# Tuning an antibody Fv against lysozyme

The antibody covered a mostly helical patch of lysozyme, where alanine, leucine and isoleucine side chains lay among charged residues and a glycine-containing stretch offered accessible backbone. All structures and shifts in binding described here were computed, not measured.

Target sequence: MTTYDVLALRRELIRDEGLKLKPYRCTAGKLTIGVGRNIEDRGITADEAMVLLDNDIVVIAAELDRAIPFWRKLSDARQRALINMAMMGVPRLLGFKRMLYALSIGDYPGAAAEALNSKWAGQVGDRAIRLADMIRRG

Starting Fv: VH: QVQLVQSGAEVKKPGASVKVSCKAFGYTLNYRFVHWVRQAPGQGLEWVGWILLSLDLNRYAQKFQGRVTMTRDTSISTAYMELSRLRSDDTAVYYCARGSSSNPYTLESWGQGTMVTVSS VL: DIQMTQSPSSVSASVGDRVTIACQASQYIDIALNWYQQRPGKAPQLLIYKASNLQSGVPSRFSGSGSGTDFTLTINSLQPEDFATYYCQQSDITPLTFGGGTKLEIK

Backbone model:
């Protein structure tokens, strides 16, 4: 479908626009990221959001592999609950020491109770109850 | 709108047990924290613990650990608190309260209270 | 455990007065602070949550302020039905703890 050399164009645009991995203001004052993407006016598409989400999940899972070695031995639902909680940041998740210990020994009611007995539960409300349900029921 | 109705007053002797019920009308308690809070005559409010009915999970204040048991019957949207080995200083009004959806530690709706009197 | 210190323990005021009640937490709780009103012989009722948000149905003469460790409940233009006991409560961490109460009496 293309009538021009897409690979050459990609290299030229990256060269001319730059590749910026943090937000910045372009010369017109618009919030911009990546290869010249004006996110202030254009935003991102739903498909682009899914790519970002998929990539974020991979990064979080890799961080959990390093920090919580047993997490892949948990049930599918419990693994998903940990990734969801890790959206607050893996360092904050690691502060749930009693929850993580309970998970490590298969005390899933205890793990769910510790998740709910937290400042995080007060901050996120019903989300904490839904994730504790996944932890308890597996 | 939201109405929590508790069981009636109880008079007990030291060493006995009491079980207080808390039932919601107009909505279900199954997916909310239910807190129990007591108030001795002429005194302030003291938290006893919480139960999450749907998951049968609970946490008790340390001073009640070993003497309090919180249970539930989700089929009738009812929470229970049982306090054993009663002493005269357990004489109080016992309230149930529903936690809010945005913060389960905010006690948004309260039952009318149940007076428990412990006397020899 | 977080200790909640409430002052004064009682206050006498007249209808139409402005009253302030202070609450202090023994450690940082951000805005995790609720206020309750308890009329004689009745259950407590939630007035204010997250330090400054009015519960639905609460008159606008009630307001809350503060963050961190120091919080204030203000009642502007007292009405006869406002003579009650007021409690603060931290909603940050278990065990949940309440202030000692402030009894507001008619002068």
């Amino acid at each position: 479908m293309t009538t021009y050399d897409v690979l050459a164009l990609r290299r030229e645009l990256i060269r001319d626009e730059g590749l910026k991995l943090k937000p910045y203001r372009c010369t017109a004052g618009k919030l911009t990221i990546g290869v010249g993407r004006n996110i202030e006016d254009r935003g991102i598409t739903a498909d682009e959001a899914m790519v970002l989400l998929d990539n974020d999940i991979v990064v979080i899972a890799a961080e959990l592999d390093r920090a919580i070695p047993f997490w892949r031995k948990l049930s599918d639902a419990r693994q998903r609950a940990l990734i969801n909680m890790a959206m607050m940041g893996v360092p904050r998740l690691l502060g749930f020491k009693r929850m993580l210990y309970a998970l490590s020994i298969g005390d899933y009611p205890g793990a769910a109770a510790e998740a709910l007995n937290s400042k995080w539960a007060g901050q996120v409300g019903d989300r904490a109850i839904r994730l504790a349900d996944m932890i308890r029921r597996g | 709108q939201v109405q929590l109705v508790q069981s009636g007053a109880e008079v007990k002797k030291p060493g006995a047990s009491v079980k207080v019920s808390c039932k919601a009308f107009g909505y279900t308690l199954n997916y909310r924290f239910v807190h129990w809070v007591r108030q001795a005559p002429g005194q302030g409010l003291e938290w006893v613990g919480w139960i999450l009915l749907s998951l049968d999970l609970n946490r008790y204040a340390q001073k009640f650990q070993g003497r309090v048991t919180m249970t539930r019957d989700t089929s009738i949207s009812t929470a229970y608190m049982e306090l054993s080995r009663l002493r005269s200083d357990d004489t109080a009004v016992y309230y149930c309260a529903r936690g809010s959806s945005s913060n389960p530690y905010t006690l948004e709706s309260w039952g009318q209270g149940t007076m428990v009197t412990v006397s020899s | 455990d977080i200790q909640m210190t409430q002052s004064p323990s009682s206050v006498s005021a007249s209808v139409g007065d402005r009253v302030t009640i202070a609450c202090q937490a023994s450690q940082y709780i951000d805005i995790a602070l609720n206020w309750y009103q308890q009329r004689p012989g009745k259950a407590p009722q939630l007035l204010i949550y997250k330090a400054s948000n009015l519960q639905s149905g609460v008159p606008s003469r009630f307001s809350g302020s503060g963050s961190g460790t120091d919080f204030t409940l203000t009642i502007n233009s007292l009405q006869p039905e406002d003579f009650a006991t007021y409690y603060c409560q931290q909603s940050d961490i278990t065990p949940l703890t309440f202030g000692g109460g402030t009894k507001l009496e008619i002068k």

Antibody residues carry H: or L: for the heavy or light chain, and lysozyme residues have no prefix. Numbering is sequential along each chain. Each variant was built on, and compared with, the template, meaning the best design up to that point.

## 1. H:S102Y + L:D92W

The pair H:S102Y + L:D92W ranked lower than the starting template. In CDR-L3, L:Asp92 had formed a salt bridge with Lys119, while H:Ser102 in CDR-H3 had only grazed Gly122 and Gly125. The variant could not be placed reliably. Lost charge pairing or added aromatic bulk may have been responsible.

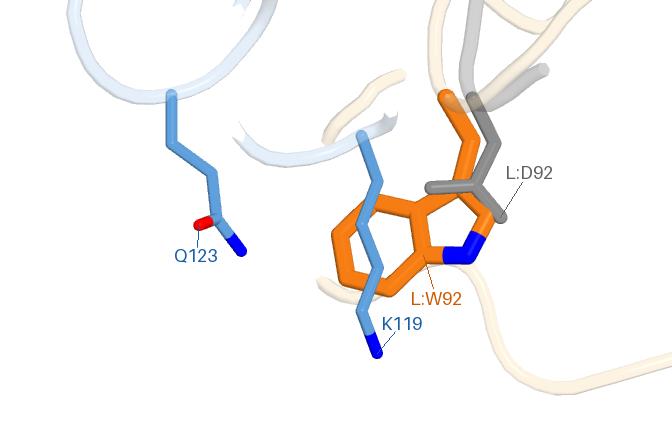
L:D92W near Lys119 and Gln123, with the old side chain gray, the new one orange and target residues blue. Dashes in these pictures mark polar contacts in a single prediction; the text goes by what most predictions agree on, which may be fewer bonds.

## 2. H:R59K

H:R59K in CDR-H2 was predicted to impair binding. The arginine had paired with Glu114 and rested against Asn117, and the lysine variant gave no dependable model. Lysine keeps the charge, so arginine's longer reach and broad hydrogen-bonding group probably mattered.

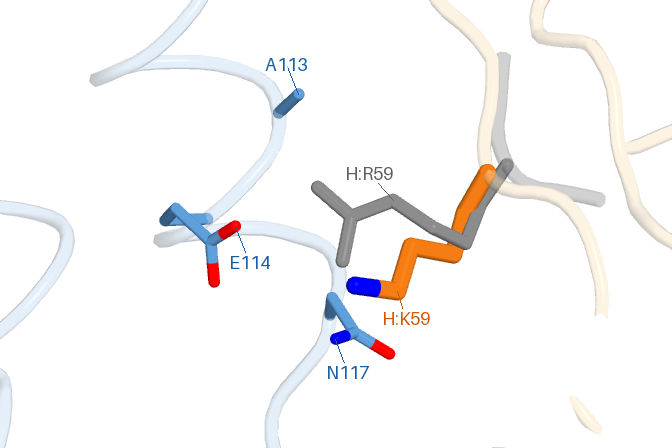
H:R59K with Ala113, Glu114 and Asn117.

## 3. H:S54M

The calculation disfavored H:S54M. This CDR-H2 serine had made a backbone hydrogen bond to Arg137, and the variant's binding geometry was uncertain. Methionine has the same backbone, so that contact did not explain the result, although a long nonpolar side chain may have fitted poorly.

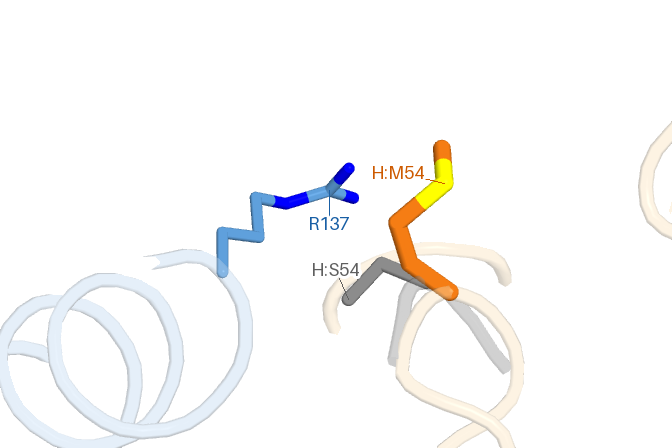
H:S54M beside Arg137.

## 4. H:F33L

H:F33L in CDR-H1 gave a predicted gain and entered the template. Phenylalanine had touched Leu116 and Ile129, whereas leucine kept only Ile129. Nearby, H:Arg32 gained a salt bridge with Asp126, and H:Leu55 settled against Arg136 and Arg137 as H:Leu57 left Arg136. The smaller hydrophobic residue may have let the surrounding loops seat better.

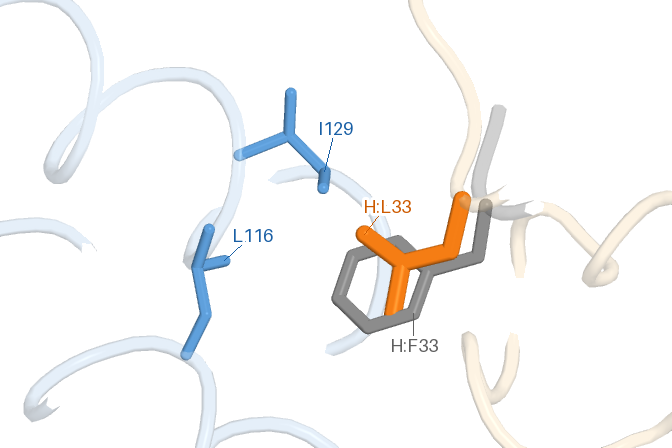
H:F33L with Leu116 and Ile129.

## 5. H:S54D

H:S54D ranked about level with the template and was not kept. Aspartate preserved the backbone hydrogen bond to Arg137, while H:Tyr31 picked up contact with Ile129 and a hydrogen bond to Asp133. Additional contacts did not guarantee a higher rank.

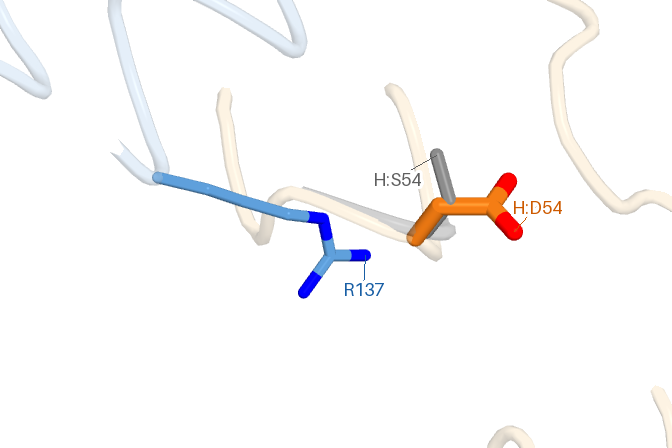
H:S54D beside Arg137.

## 6. H:S102R

H:S102R left predicted binding essentially unchanged, so serine stayed. Its faint contacts with Gly122, Val124 and Gly125 gave way to a hydrogen bond between the arginine's backbone and that of Gly125. The new charge showed no partner, which may be why it added little.

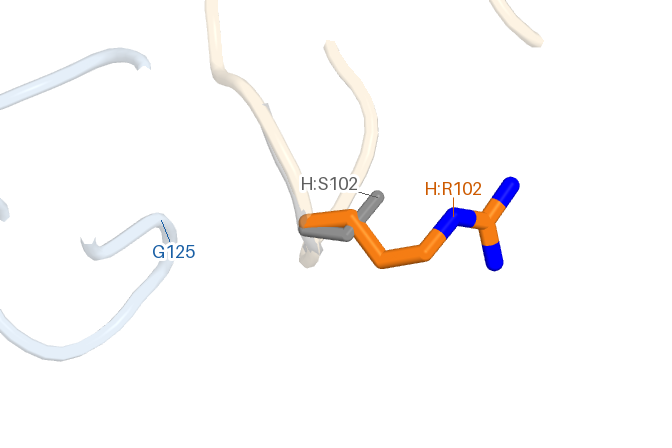
H:S102R beside Gly125.

## 7. H:Y105F

H:Y105F in CDR-H3 was favored by the calculation and carried forward. Tyrosine had hydrogen-bonded to the backbone of Leu116, whereas phenylalanine merely brushed Leu116, Asn117 and Ser118. These contacts did not account for the gain. Possibly the hydroxyl's bond had not repaid the cost of shedding its water.

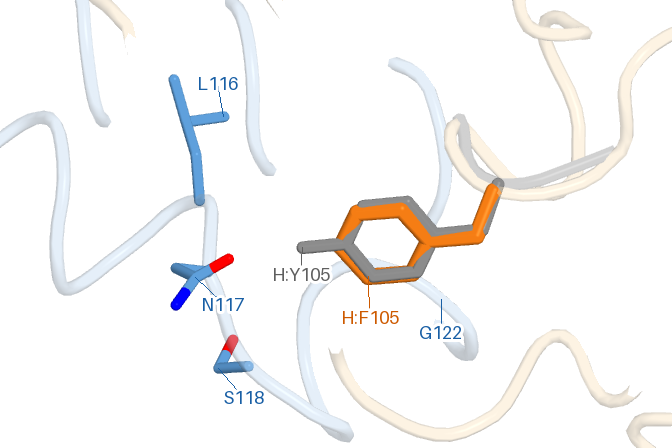
H:Y105F with Leu116, Asn117, Ser118 and Gly122.

## 8. L:T94V

L:T94V in CDR-L3 was neutral in the calculation, and the template stood. Valine, similar to threonine in shape but lacking its hydroxyl, stayed against Asn117 without the hydrogen bond. H:Trp50 gained packing with that same asparagine, perhaps compensating.

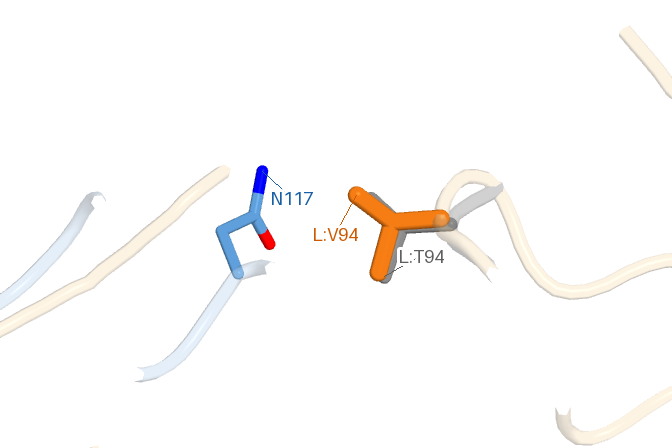
L:T94V beside Asn117.

## 9. H:W50L

H:W50L in CDR-H2 brought a large predicted loss. Tryptophan had covered Ala113 and Leu116 and hydrogen-bonded to Asn117, and no trustworthy complex emerged without it. Leucine is hydrophobic too, so the site probably needed the broad ring, its hydrogen-bond donor, or both.

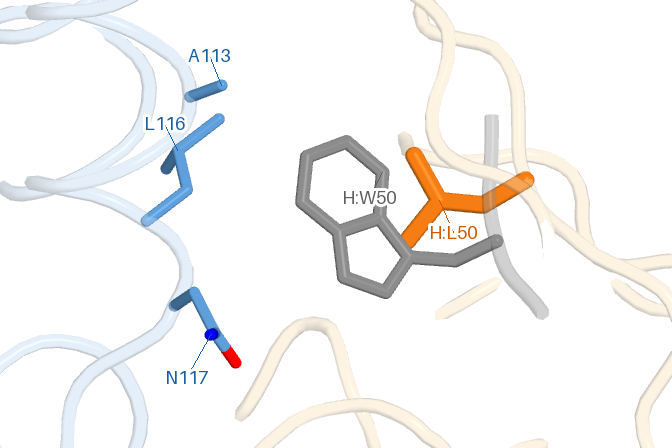
H:W50L with Ala113, Leu116 and Asn117.

## 10. H:L57V + H:P104L

Together, H:L57V + H:P104L ranked lower. In CDR-H2, the shorter valine kept Pro109 and Ala113 but lost Ala112. In CDR-H3, leucine extended proline's contact with Ala121 to Gly125 and Ile129.

Other contacts formed with Asn117 and Gly122, but H:Arg32 lost its salt bridge with Asp126, H:Leu33 left Ile129, and H:Trp50 left Ala113. The losses apparently outweighed the gains, though neither change could be blamed separately.

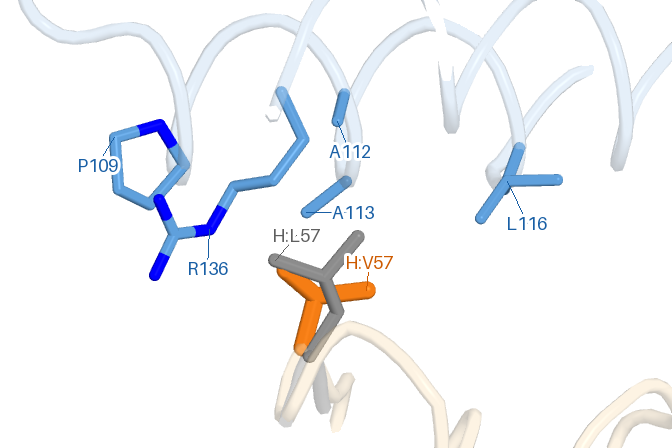
H:L57V with Pro109, Ala112, Ala113, Leu116 and Arg136.

## 11. H:L55D

H:L55D in CDR-H2 was disfavored. Leucine had lain across Ala132, Asp133, Arg136 and Arg137. Aspartate formed a salt bridge with Arg137, but gave up Ala132 and put its negative charge near Asp133. The H:Arg32 salt bridge and the packing of L:Thr94 against Asn117 also disappeared. Repulsion and lost contacts likely cost more than the new pairing returned.

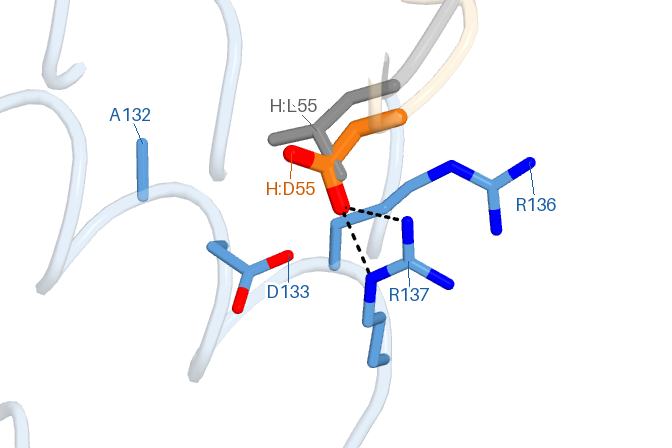
H:L55D with Ala132, Asp133, Arg136 and Arg137.

## 12. H:W50V

With H:W50V, the design ranked far lower. Its placement was unreliable, but a small valine could hardly span Ala113 and Leu116 as tryptophan had, and its side chain cannot hydrogen-bond to Asn117. As with leucine, hydrophobicity alone seemed insufficient.

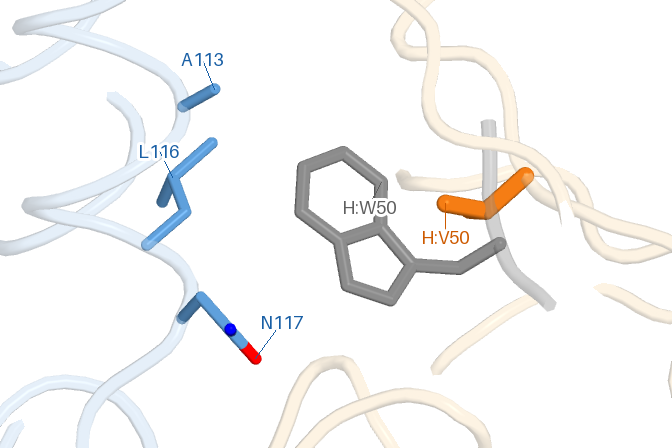
H:W50V with Ala113, Leu116 and Asn117.

## 13. L:Q27E

L:Q27E in CDR-L1 made no appreciable difference to the ranking and was set aside. Neither glutamine nor glutamate touched lysozyme consistently, so the added charge was probably too remote to matter.

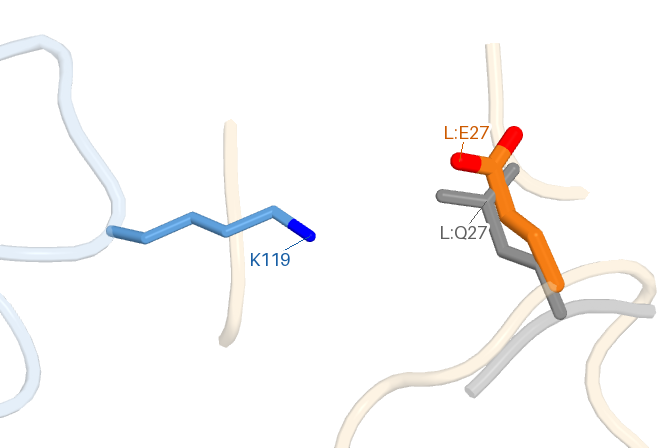
L:Q27E shown with Lys119.

## 14. H:T28S + H:S102D

H:T28S + H:S102D ranked alongside the template and was not adopted. The CDR-H1 position made no lasting contact as threonine or serine, and H:Asp102 skimmed Gly122, Val124 and Gly125 much as serine had. The salt bridge between H:Arg32 and Asp126 vanished without evident penalty, suggesting that it was not decisive.

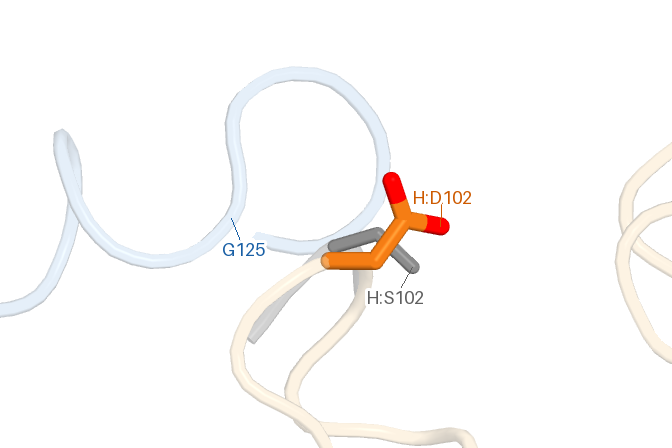
H:S102D beside Gly125.

## 15. H:L57E

H:L57E was predicted to impair binding severely. Leucine had nestled against Pro109, Ala112 and Ala113, and the glutamate variant yielded no credible arrangement. Those nonpolar residues offer a carboxylate nothing in place of water, a likely reason for the loss.

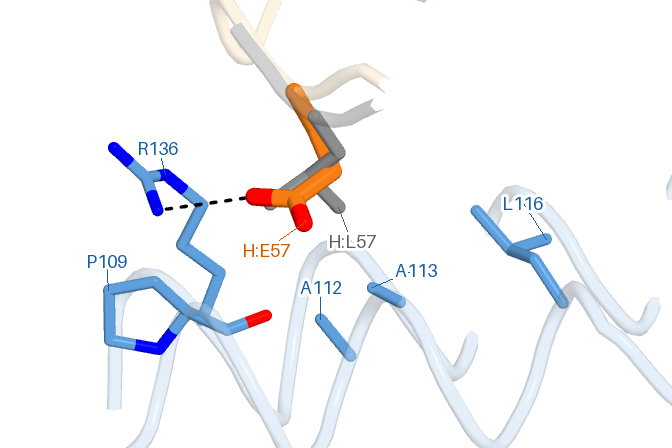
H:L57E with Pro109, Ala112, Ala113, Leu116 and Arg136.

## 16. H:P104N + L:T94V

H:P104N + L:T94V ranked higher, and both changes were kept. Proline had simply leaned against Ala121, whereas asparagine touched Ala121 and Gly125 and hydrogen-bonded to the backbone of each. L:Val94 again stayed against Asn117 without threonine's hydrogen bond. H:Asn103 gained a hydrogen bond to the Gly122 backbone, and H:Phe105 and H:Trp50 gained packing with Ser118 and Asn117, respectively.

Because L:T94V alone had been neutral on this template, the gain probably came from H:Asn104 satisfying the target's backbone, although the two changes may have cooperated.

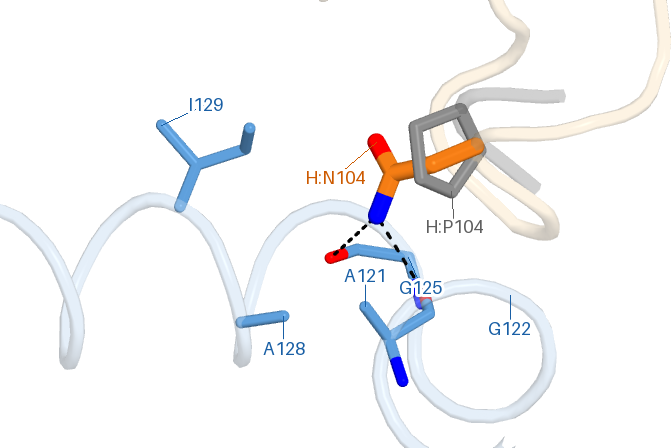
H:P104N with Ala121, Gly122, Gly125, Ala128 and Ile129.

## The resulting design

The best design carried H:F33L + H:P104N + H:Y105F + L:T94V. It ranked far higher than the starting Fv, and its interface was predicted with moderate confidence.

Final Fv: VH: QVQLVQSGAEVKKPGASVKVSCKAFGYTLNYRLVHWVRQAPGQGLEWVGWILLSLDLNRYAQKFQGRVTMTRDTSISTAYMELSRLRSDDTAVYYCARGSSSNNFTLESWGQGTMVTVSS VL: DIQMTQSPSSVSASVGDRVTIACQASQYIDIALNWYQQRPGKAPQLLIYKASNLQSGVPSRFSGSGSGTDFTLTINSLQPEDFATYYCQQSDIVPLTFGGGTKLEIK

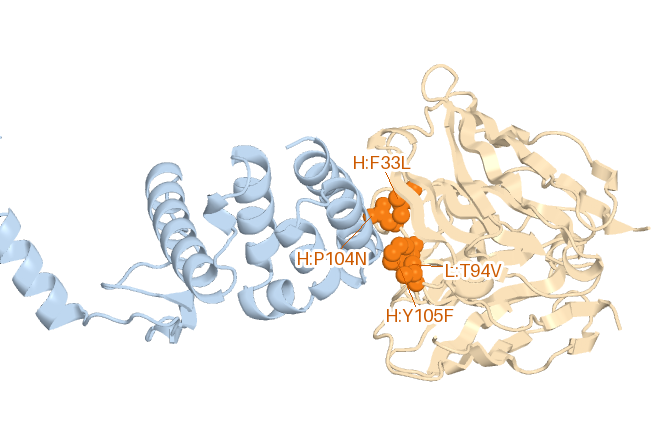
The whole final complex, with lysozyme pale blue, the Fv pale orange and side chains that differ from the start as orange spheres.

## What this surface asked of a binder

The predictions favored a largely hydrophobic CDR-H2: H:Trp50 over Ala113, Leu116 and Asn117, H:Leu57 against Pro109, Ala112 and Ala113, and H:Leu55 across Ala132 and its charged neighbors. They preferred arginine to lysine at H:59, opposite Glu114. L:Asp92 remained paired with Lys119, though its contribution was never isolated.

They also favored leucine over phenylalanine at H:33, phenylalanine over tyrosine at H:105 and, alongside L:Val94, an asparagine at H:104 that could bond to the target's backbone. Positions H:102 and L:27 accepted charge without predicted benefit.

The calculations argued most strongly against replacing H:Trp50 with a smaller aliphatic residue or putting an acidic one at H:57. They also disfavored aspartate at H:55, near Asp133, and methionine at H:54.